Biochemist: What surface does this 69-residue minibinder cover on its target, an ArsR/SmtB family transcription factor from Saccharopolyspora?

The target is: MQVLKALGDPTRLDMLSRMASRDEYPCTTLEHELPVGKSTISYHVKILSQAGLVSVSKKGRFYFYTLHRDIIEFYTPGLLGRLTSEAQVTEP

The starting binder is: MSKKEIIRKMLEIIESEGDGGESPESNIKVLKKEIPLVEQNPEVKKAFSIAFLKNGNPLEAIKELAKSQ

Co-folded model of the target and the binder:
């Protein structure tokens, strides 16, 4: 299951959780925040992008990641809410 | 609308909007356009959602769905 495989990696889930915090997530910010190299991040982004979950946009010479929230909420309902809620709290 | 008719229209969107599954941008555009068709029939929504989760590609997912008809 390619989408489920894309979601079965802790680094990719962390990337999705961070990308969910903003409408557009700077590529350089993600590279600075994660304990993995640029080529590893690029590999994971490609997997998420091929699954239709993430796209990359360019504004000037800078790159940004965008979650496709409508696709995610329609086909994988509740995923984003679980990623952000479970990462922060067990009980509010 | 029947499952076969919905699947036919989904394939038409792929042909008009897709690039054969080559680019993520094209795939995303297709997935967004499929939502109102898929939403119309709960059986299609279930089957296509499973196929999408399995393949991660709307073209392959629609082809898998169409084969099961």
């Amino acid at each position: 299951m390619q989408v489920l495989k894309a979601l079965g990696d802790p680094t990719r889930l962390d990337m999705l959780s961070r990308m969910a915090s903003r409408d557009e997530y700077p590529c350089t910010t993600l590279e600075h925040e994660l304990p993995v190299g640029k080529s590893t991040i690029s590999y994971h982004v490609k997997i998420l992008s091929q699954a239709g979950l993430v796209s990359v946009s360019k504004k000037g010479r800078f790159y940004f990641y965008t979650l496709h929230r409508d696709i995610i909420e329609f086909y994988t309902p509740g995923l984003l809410g679980r990623l952000t809620s479970e990462a922060q709290v067990t009980e509010p | 609308m029947s499952k076969k008719e919905i699947i036919r229209k989904m394939l038409e969107i792929i042909e008009s909007e897709g690039d054969g599954g080559e680019s993520p941008e094209s795939n995303i555009k297709v997935l967004k356009k499929e939502i109102p068709l898929v939403e119309q029939n709960p059986e299609v929504k279930k089957a296509f959602s499973i196929a999408f989760l399995k393949n991660g590609n709307p073209l392959e997912a629609i082809k898998e769905l169409a084969k099961s008809q």

Structural biologist: A largely hydrophobic patch formed by target Val3, Ile71, Phe74 and Tyr75, with His68 and Asp70 alongside. The binder's second helix lays Ile28, Leu31, Ile35, Val38 and Glu39 across it, while its Lys32 forms a salt bridge with target Asp70. The third helix adds Lys45, Phe48, Phe52 and Leu53. These structures and all effects on binding are computed predictions, not measurements. Each variant changes the best binder so far, which we'll call the template.

Biochemist: Would the p.Lys45Leu/p.Lys54Arg variant outcompete the starting template?

Structural biologist: No, it's predicted to lose. Both changes are in the third helix, where Lys45 rests on target Phe74 and Lys54 grazes target Met1 and Gln2. The variant can't be placed reliably, so its contacts offer no explanation.

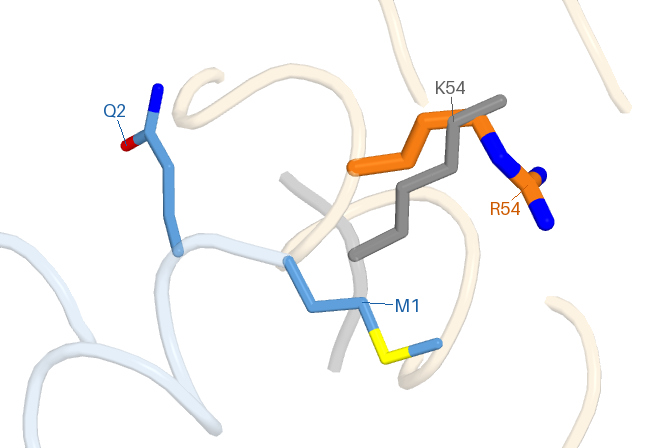
The p.Lys54Arg change overlaid on the template's pose near target Met1 and Gln2, with the old side chain gray, the new one orange and target residues blue. Dashes in these pictures mark polar contacts in a single prediction; the description keeps to bonds found in a majority of the models.

Biochemist: Assume p.Ile28Val/p.Lys32Arg is introduced. Is binding predicted to drop?

Structural biologist: No, it's predicted to rise, and this becomes the template. In the second helix, the smaller Val28 still meets target Gly52, His68 and Ile71. Arg32 keeps the salt bridge to target Asp70 and adds a hydrogen bond to His68, as its broad guanidinium group allows. Binder Asn27 also gains a hydrogen bond to the backbone of target Gln50. Either change could be responsible.

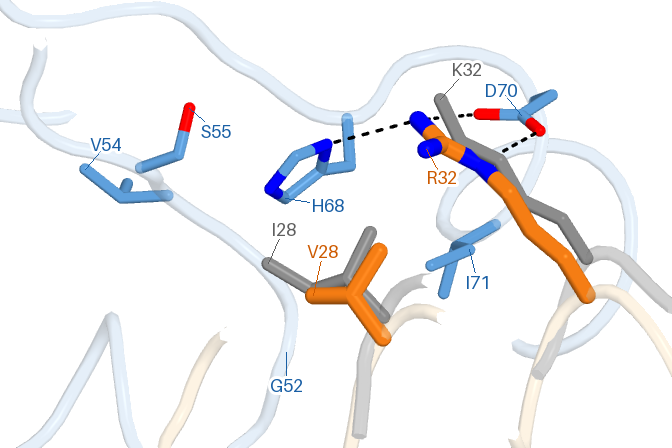
The p.Ile28Val/p.Lys32Arg changes beside target Gly52, His68, Asp70 and Ile71.

Biochemist: Is binding gained or reduced with p.Arg32Lys/p.Glu34Gln?

Structural biologist: Neither; predicted binding is about the same, so the template stays. Lys32 gives up the bond to target His68 but keeps the Asp70 salt bridge, and binder position 34 only brushes target Tyr75 either way. That suggests positive charge at 32 matters more than the extra hydrogen bond.

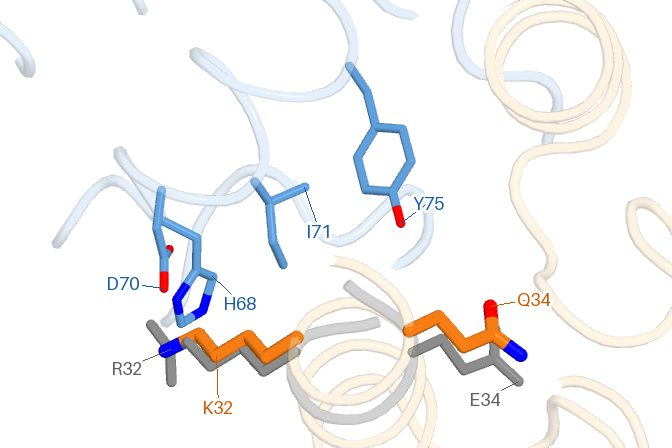
The p.Arg32Lys/p.Glu34Gln changes with target His68, Asp70, Ile71 and Tyr75.

Biochemist: Does p.Pro24Leu/p.Arg32His hurt binding?

Structural biologist: Yes, it's predicted to hurt badly. Binder Pro24, early in the second helix, normally sits against target Ser49. No dependable complex emerges, but histidine is shorter than arginine and mostly neutral, so it may fail to pair with target Asp70.

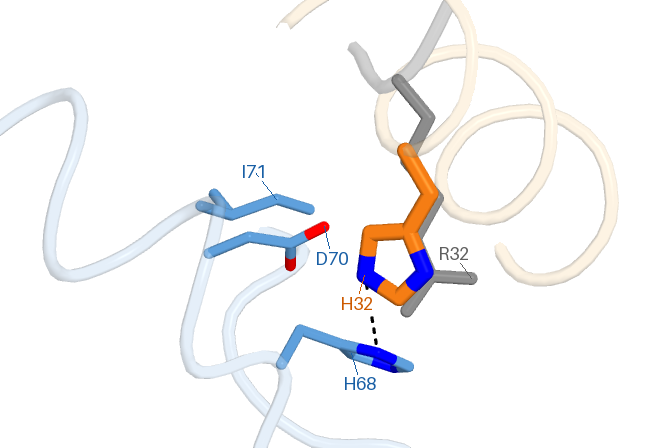
The p.Arg32His change near target His68, Asp70 and Ile71.

Biochemist: Would p.Arg32Glu/p.Ile35Pro outcompete the template?

Structural biologist: No, it's expected to lose heavily. Its placement is uncertain, though chemistry suggests problems with both changes. Glu32 would put a negative charge by target Asp70, and proline could disrupt the second helix where Ile35 covers target Phe74 and Tyr75.

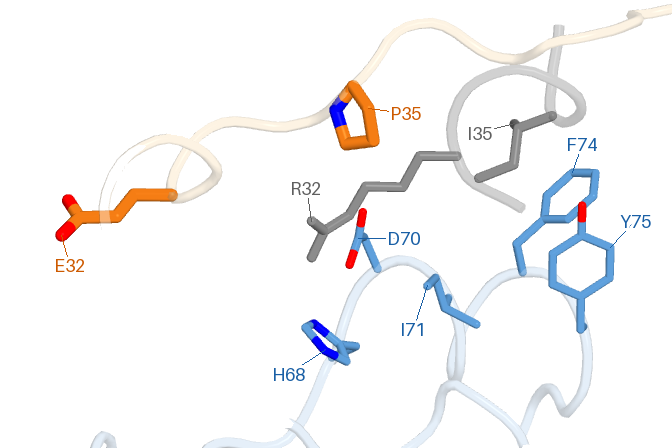
The p.Arg32Glu/p.Ile35Pro changes overlaid on the template's pose by target Asp70, Phe74 and Tyr75.

Biochemist: Suppose we have p.Glu34Phe/p.Glu39Phe. Is binding predicted to drop?

Structural biologist: Yes, steeply. On the second helix, Glu34 skims target Tyr75 and Glu39 leans on target Phe74. Aromatic rings might seem natural partners there, yet the variant finds no convincing fit. They may be too bulky, or these positions may need to stay polar.

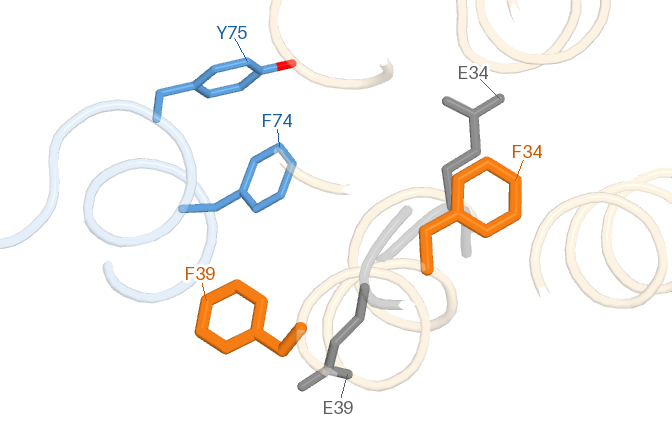
The p.Glu34Phe/p.Glu39Phe changes beside target Phe74 and Tyr75.

Biochemist: Is binding gained or reduced with p.Ile35Trp/p.Gly56Phe?

Structural biologist: Greatly reduced, in the prediction, with no trustworthy arrangement to inspect. Tryptophan may crowd target Phe74 and Tyr75, where Ile35 fits. Binder Gly56 lies in a loop lightly touching target Gln50 and Ala51, and that loop may need glycine's small size or flexibility.

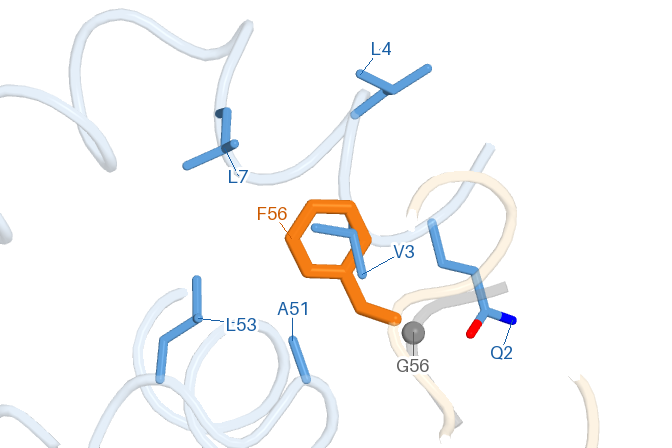
The p.Gly56Phe change overlaid on the template's pose near target Val3, Leu4 and Ala51.

Biochemist: Does p.Leu31Phe/p.Ile35Met hurt binding?

Structural biologist: Yes, modelled binding weakens. Binder Leu31 nestles against target Ile71 and Tyr75, a helical turn from Ile35. Both replacements are hydrophobic, so shape probably matters too, although their new contacts can't be assigned.

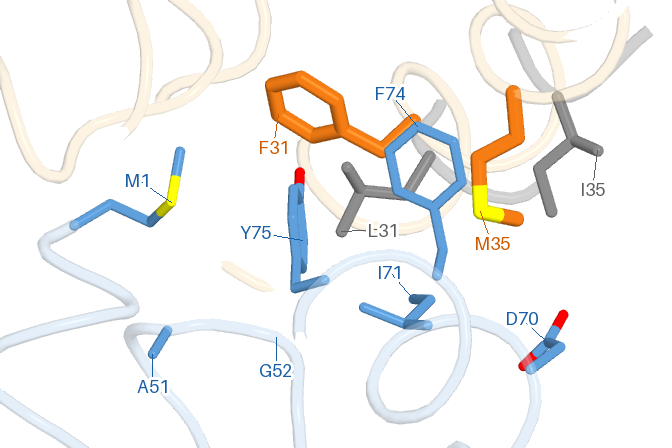
The p.Leu31Phe/p.Ile35Met changes among target Met1, Ile71, Phe74 and Tyr75.

Biochemist: Would p.Lys45Arg/p.Ile50Ser outcompete the template?

Structural biologist: Yes, by a wide predicted margin, and both changes join Val28 and Arg32 in the template. In the third helix, Arg45 lies on target Phe74 as lysine does, while neither residue at 50 steadily touches the target. Binder Asn27 and Leu31 gain contact with target Met1, and binder Phe52 with target Val3, though some other packing is lost. Arginine's flat, charged end may suit the aromatic ring, or Ser50 may alter how the helices settle; the effects aren't separable.

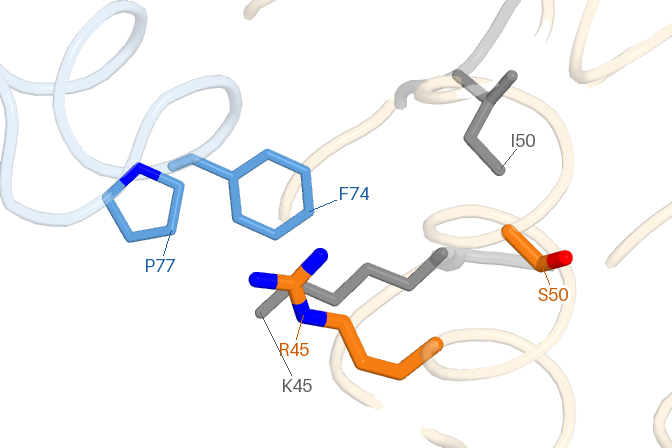
The p.Lys45Arg/p.Ile50Ser changes with target Phe74 and Pro77.

Biochemist: Assume p.Leu31Val/p.Pro58Leu is introduced. Is binding predicted to drop?

Structural biologist: No, it's predicted to stay about level, and the template is retained. Val31 keeps target Ile71 and Tyr75 and trades Met1 for Phe74. In the fourth helix, Leu58 keeps proline's contact with target Tyr75 but loses Val3. Hydrogen bonds from binder Glu22 and Asn27 to target Gln50 disappear, perhaps offset by new packing from binder Arg32 and Ile35.

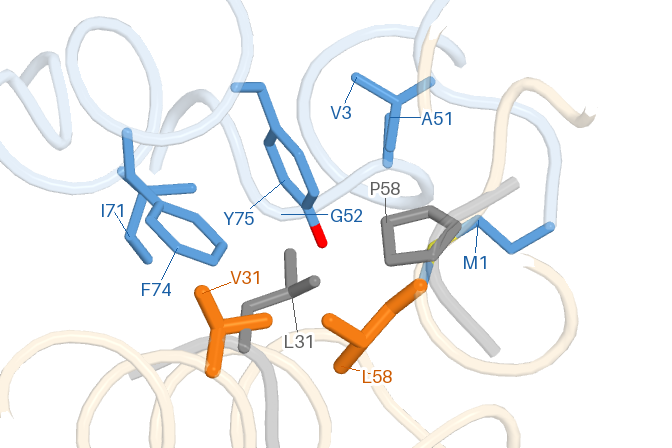
The p.Leu31Val/p.Pro58Leu changes among target Met1, Val3, Ile71, Phe74 and Tyr75.

Biochemist: Is binding gained or reduced with p.Glu39Gln/p.Leu53Ile?

Structural biologist: Predicted binding is sharply reduced. Gln39 still meets target Phe74, but position 53, in the third helix, goes from grazing target Leu4 to resting on Thr76. The binder shifts, its Asn27 and Leu31 leave target Met1, and its Glu22 loses the bond to target Gln50. That rearrangement may cost more than the new contacts return.

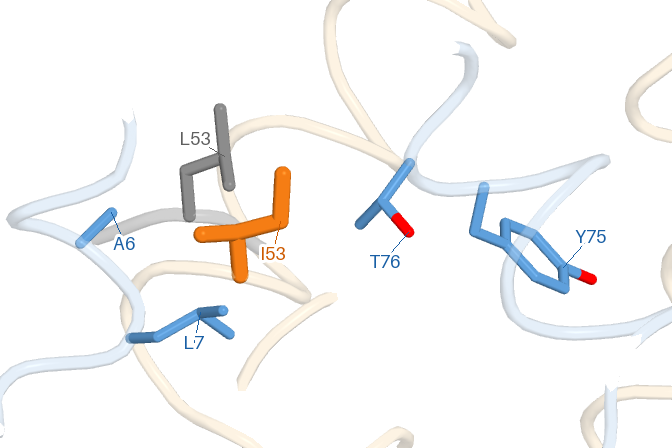
The p.Leu53Ile change near target Tyr75 and Thr76, with the template overlaid on the new pose.

Biochemist: Does p.Glu34Ile/p.Phe52Trp hurt binding?

Structural biologist: Yes, the computed loss is large. Ile34 gives up a faint contact with target Tyr75. In the third helix, Trp52 keeps phenylalanine's contacts with target Val3, Leu4 and Tyr75, adding Thr76 and a hydrogen bond to the Tyr75 backbone. However, binder Glu22, Asn27 and Leu31 lose their hydrogen bonds to the target, so the local gain may come with a poorer overall fit.

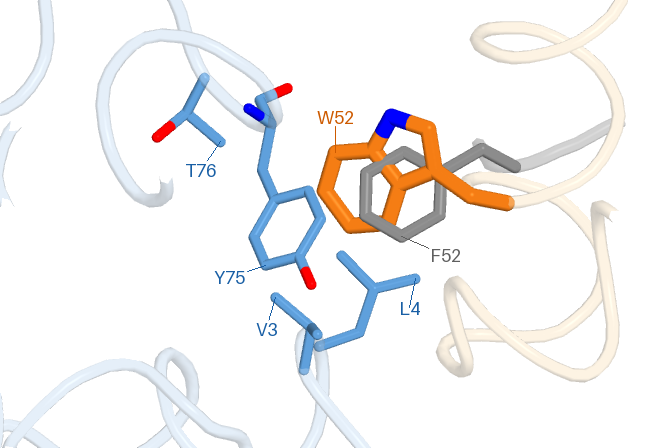
The p.Phe52Trp change among target Val3, Leu4, Tyr75 and Thr76.

Biochemist: Would p.Glu39Arg/p.Arg45Glu outcompete the template?

Structural biologist: No, it's predicted to fall far behind, with no well-defined complex. Both binder positions touch target Phe74 in the template. The swap preserves net charge, which suggests that it matters where each side chain sits around that ring.

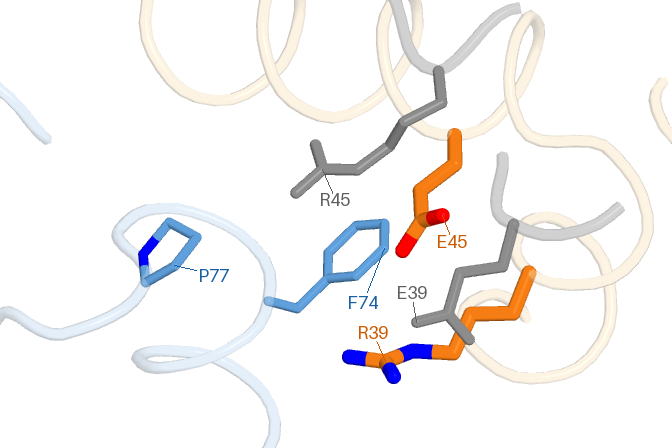
The p.Glu39Arg/p.Arg45Glu changes near target Phe74 and Pro77.

Biochemist: Suppose we have p.Arg32Ile/p.Arg45Tyr. Is binding predicted to drop?

Structural biologist: Yes, a long way. The geometry is unresolved, but isoleucine can't reproduce Arg32's polar bonds to target His68 and Asp70. Tyrosine would also remove the positive charge beside target Phe74. Either loss could contribute.

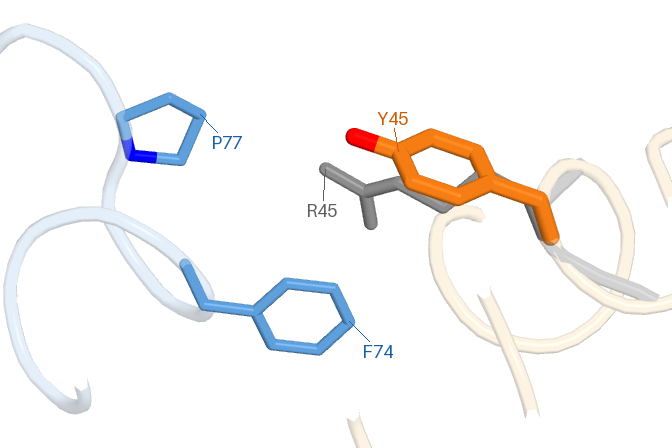
The p.Arg45Tyr change overlaid on the template's pose by target Phe74 and Pro77.

Biochemist: Is binding gained or reduced with p.Gly21Asp/p.Pro24Val?

Structural biologist: It's expected to be much reduced. Binder loop position 21 loses its light touch on target Gln50, while Val24 keeps proline's contacts with target Ser49 and Gln50. The hydrogen bonds from binder Glu22, Asn27 and Leu31 vanish. Glycine and proline may shape the turn into the second helix in ways their replacements can't.

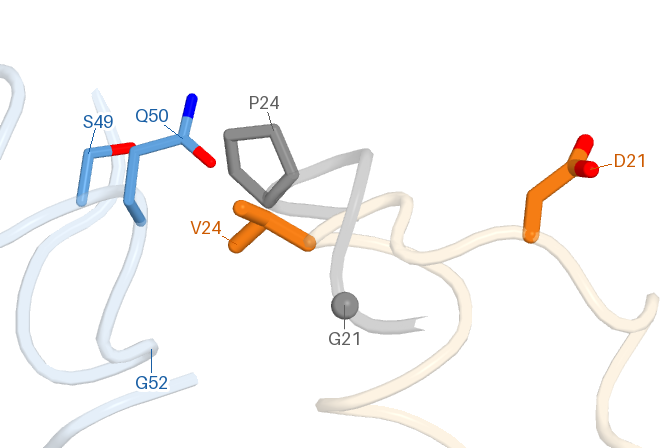
The p.Gly21Asp/p.Pro24Val changes beside target Ser49, Gln50 and Gly52.

Biochemist: Does p.Leu31Met/p.Arg32Met hurt binding?

Structural biologist: Yes, severely, according to the prediction. Met31 keeps leucine's packing partners and adds target Phe74, but loses its backbone hydrogen bond to target Tyr75. Met32 lies against target Ile71, without arginine's bonds to His68 and Asp70. Extra hydrophobic contact apparently doesn't replace those polar interactions.

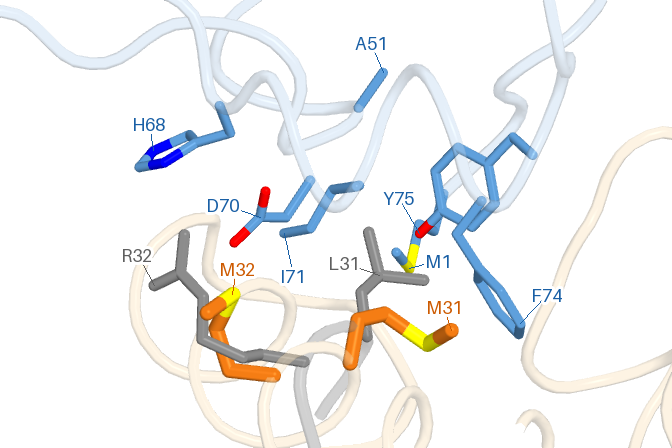
The p.Leu31Met/p.Arg32Met changes among target His68, Asp70, Ile71, Phe74 and Tyr75.

Biochemist: Would p.Glu22Lys/p.Leu53Phe outcompete the template?

Structural biologist: No, it's predicted to lose by a lot. In the binder's loop, Lys22 lacks the hydrogen bond that Glu22's backbone makes to target Gln50. Phe53, like leucine, scarcely reaches target Leu4. These contacts don't explain so large a drop, since p.Leu31Val/p.Pro58Leu loses the same bond and holds level.

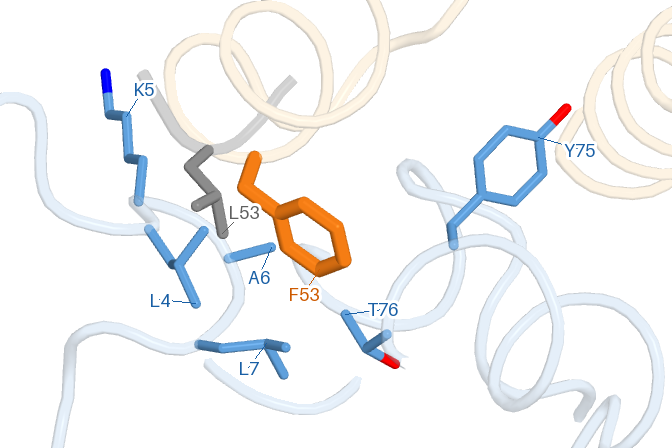
The p.Leu53Phe change near target Leu4, Leu7 and Thr76, with the template overlaid on the new pose.

Biochemist: Assume p.Ile35Val/p.Arg45Asn is introduced. Is binding predicted to drop?

Structural biologist: Yes, sharply, and the variant has no reliable placement. In the template, Ile35 covers target Phe74 and Tyr75, and Arg45 meets Phe74 from the next binder helix. Shortening both could leave that ring poorly covered.

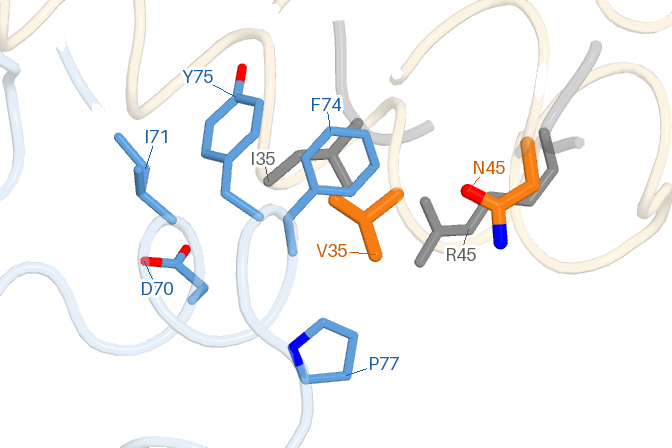
The p.Ile35Val/p.Arg45Asn changes with target Ile71, Phe74, Tyr75 and Pro77.

Biochemist: Which design comes out best overall?

Structural biologist: The one carrying p.Ile28Val/p.Lys32Arg/p.Lys45Arg/p.Ile50Ser, which is predicted to bind far better than the starting binder.

Its sequence is: MSKKEIIRKMLEIIESEGDGGESPESNVKVLRKEIPLVEQNPEVRKAFSSAFLKNGNPLEAIKELAKSQ

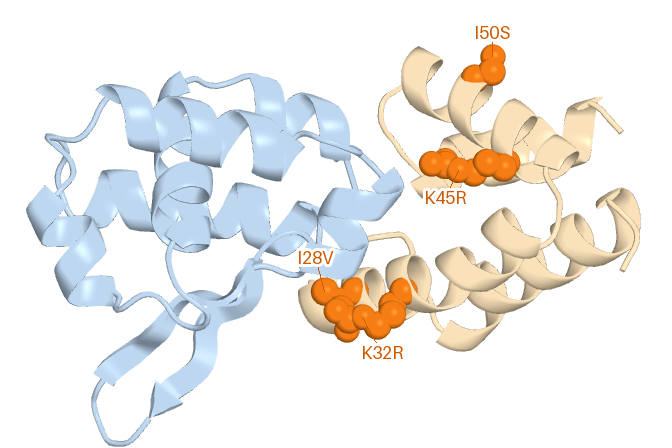
The whole final complex, with the target pale blue, the binder pale orange and side chains that differ from the start as orange spheres.

Biochemist: So what does this target want from a binder?

Structural biologist: The predictions favor a closely fitted hydrophobic face. Binder Leu31 and Ile35 supply medium-sized aliphatic side chains for the patch around target Ile71, Phe74 and Tyr75, with compact Val28 against target Gly52 and His68. Binder Phe48, Phe52 and Pro58 also cover target Tyr75, while binder Val38, Glu39 and Arg45 surround target Phe74. Beside that face, they favor a long, positive side chain at binder position 32 for target Asp70. They also favor keeping binder Gly21, Glu22 and Pro24 near target Gln50, and binder Gly56, whose backbone bonds to target Val3 and Leu4.

They argue against removing the positive charge at binder position 32, swapping the charges at 39 and 45, putting an uncharged residue at 45 or proline at 35, and adding aromatic bulk around the interface. Because the changes come in pairs, each single-position preference remains an inference.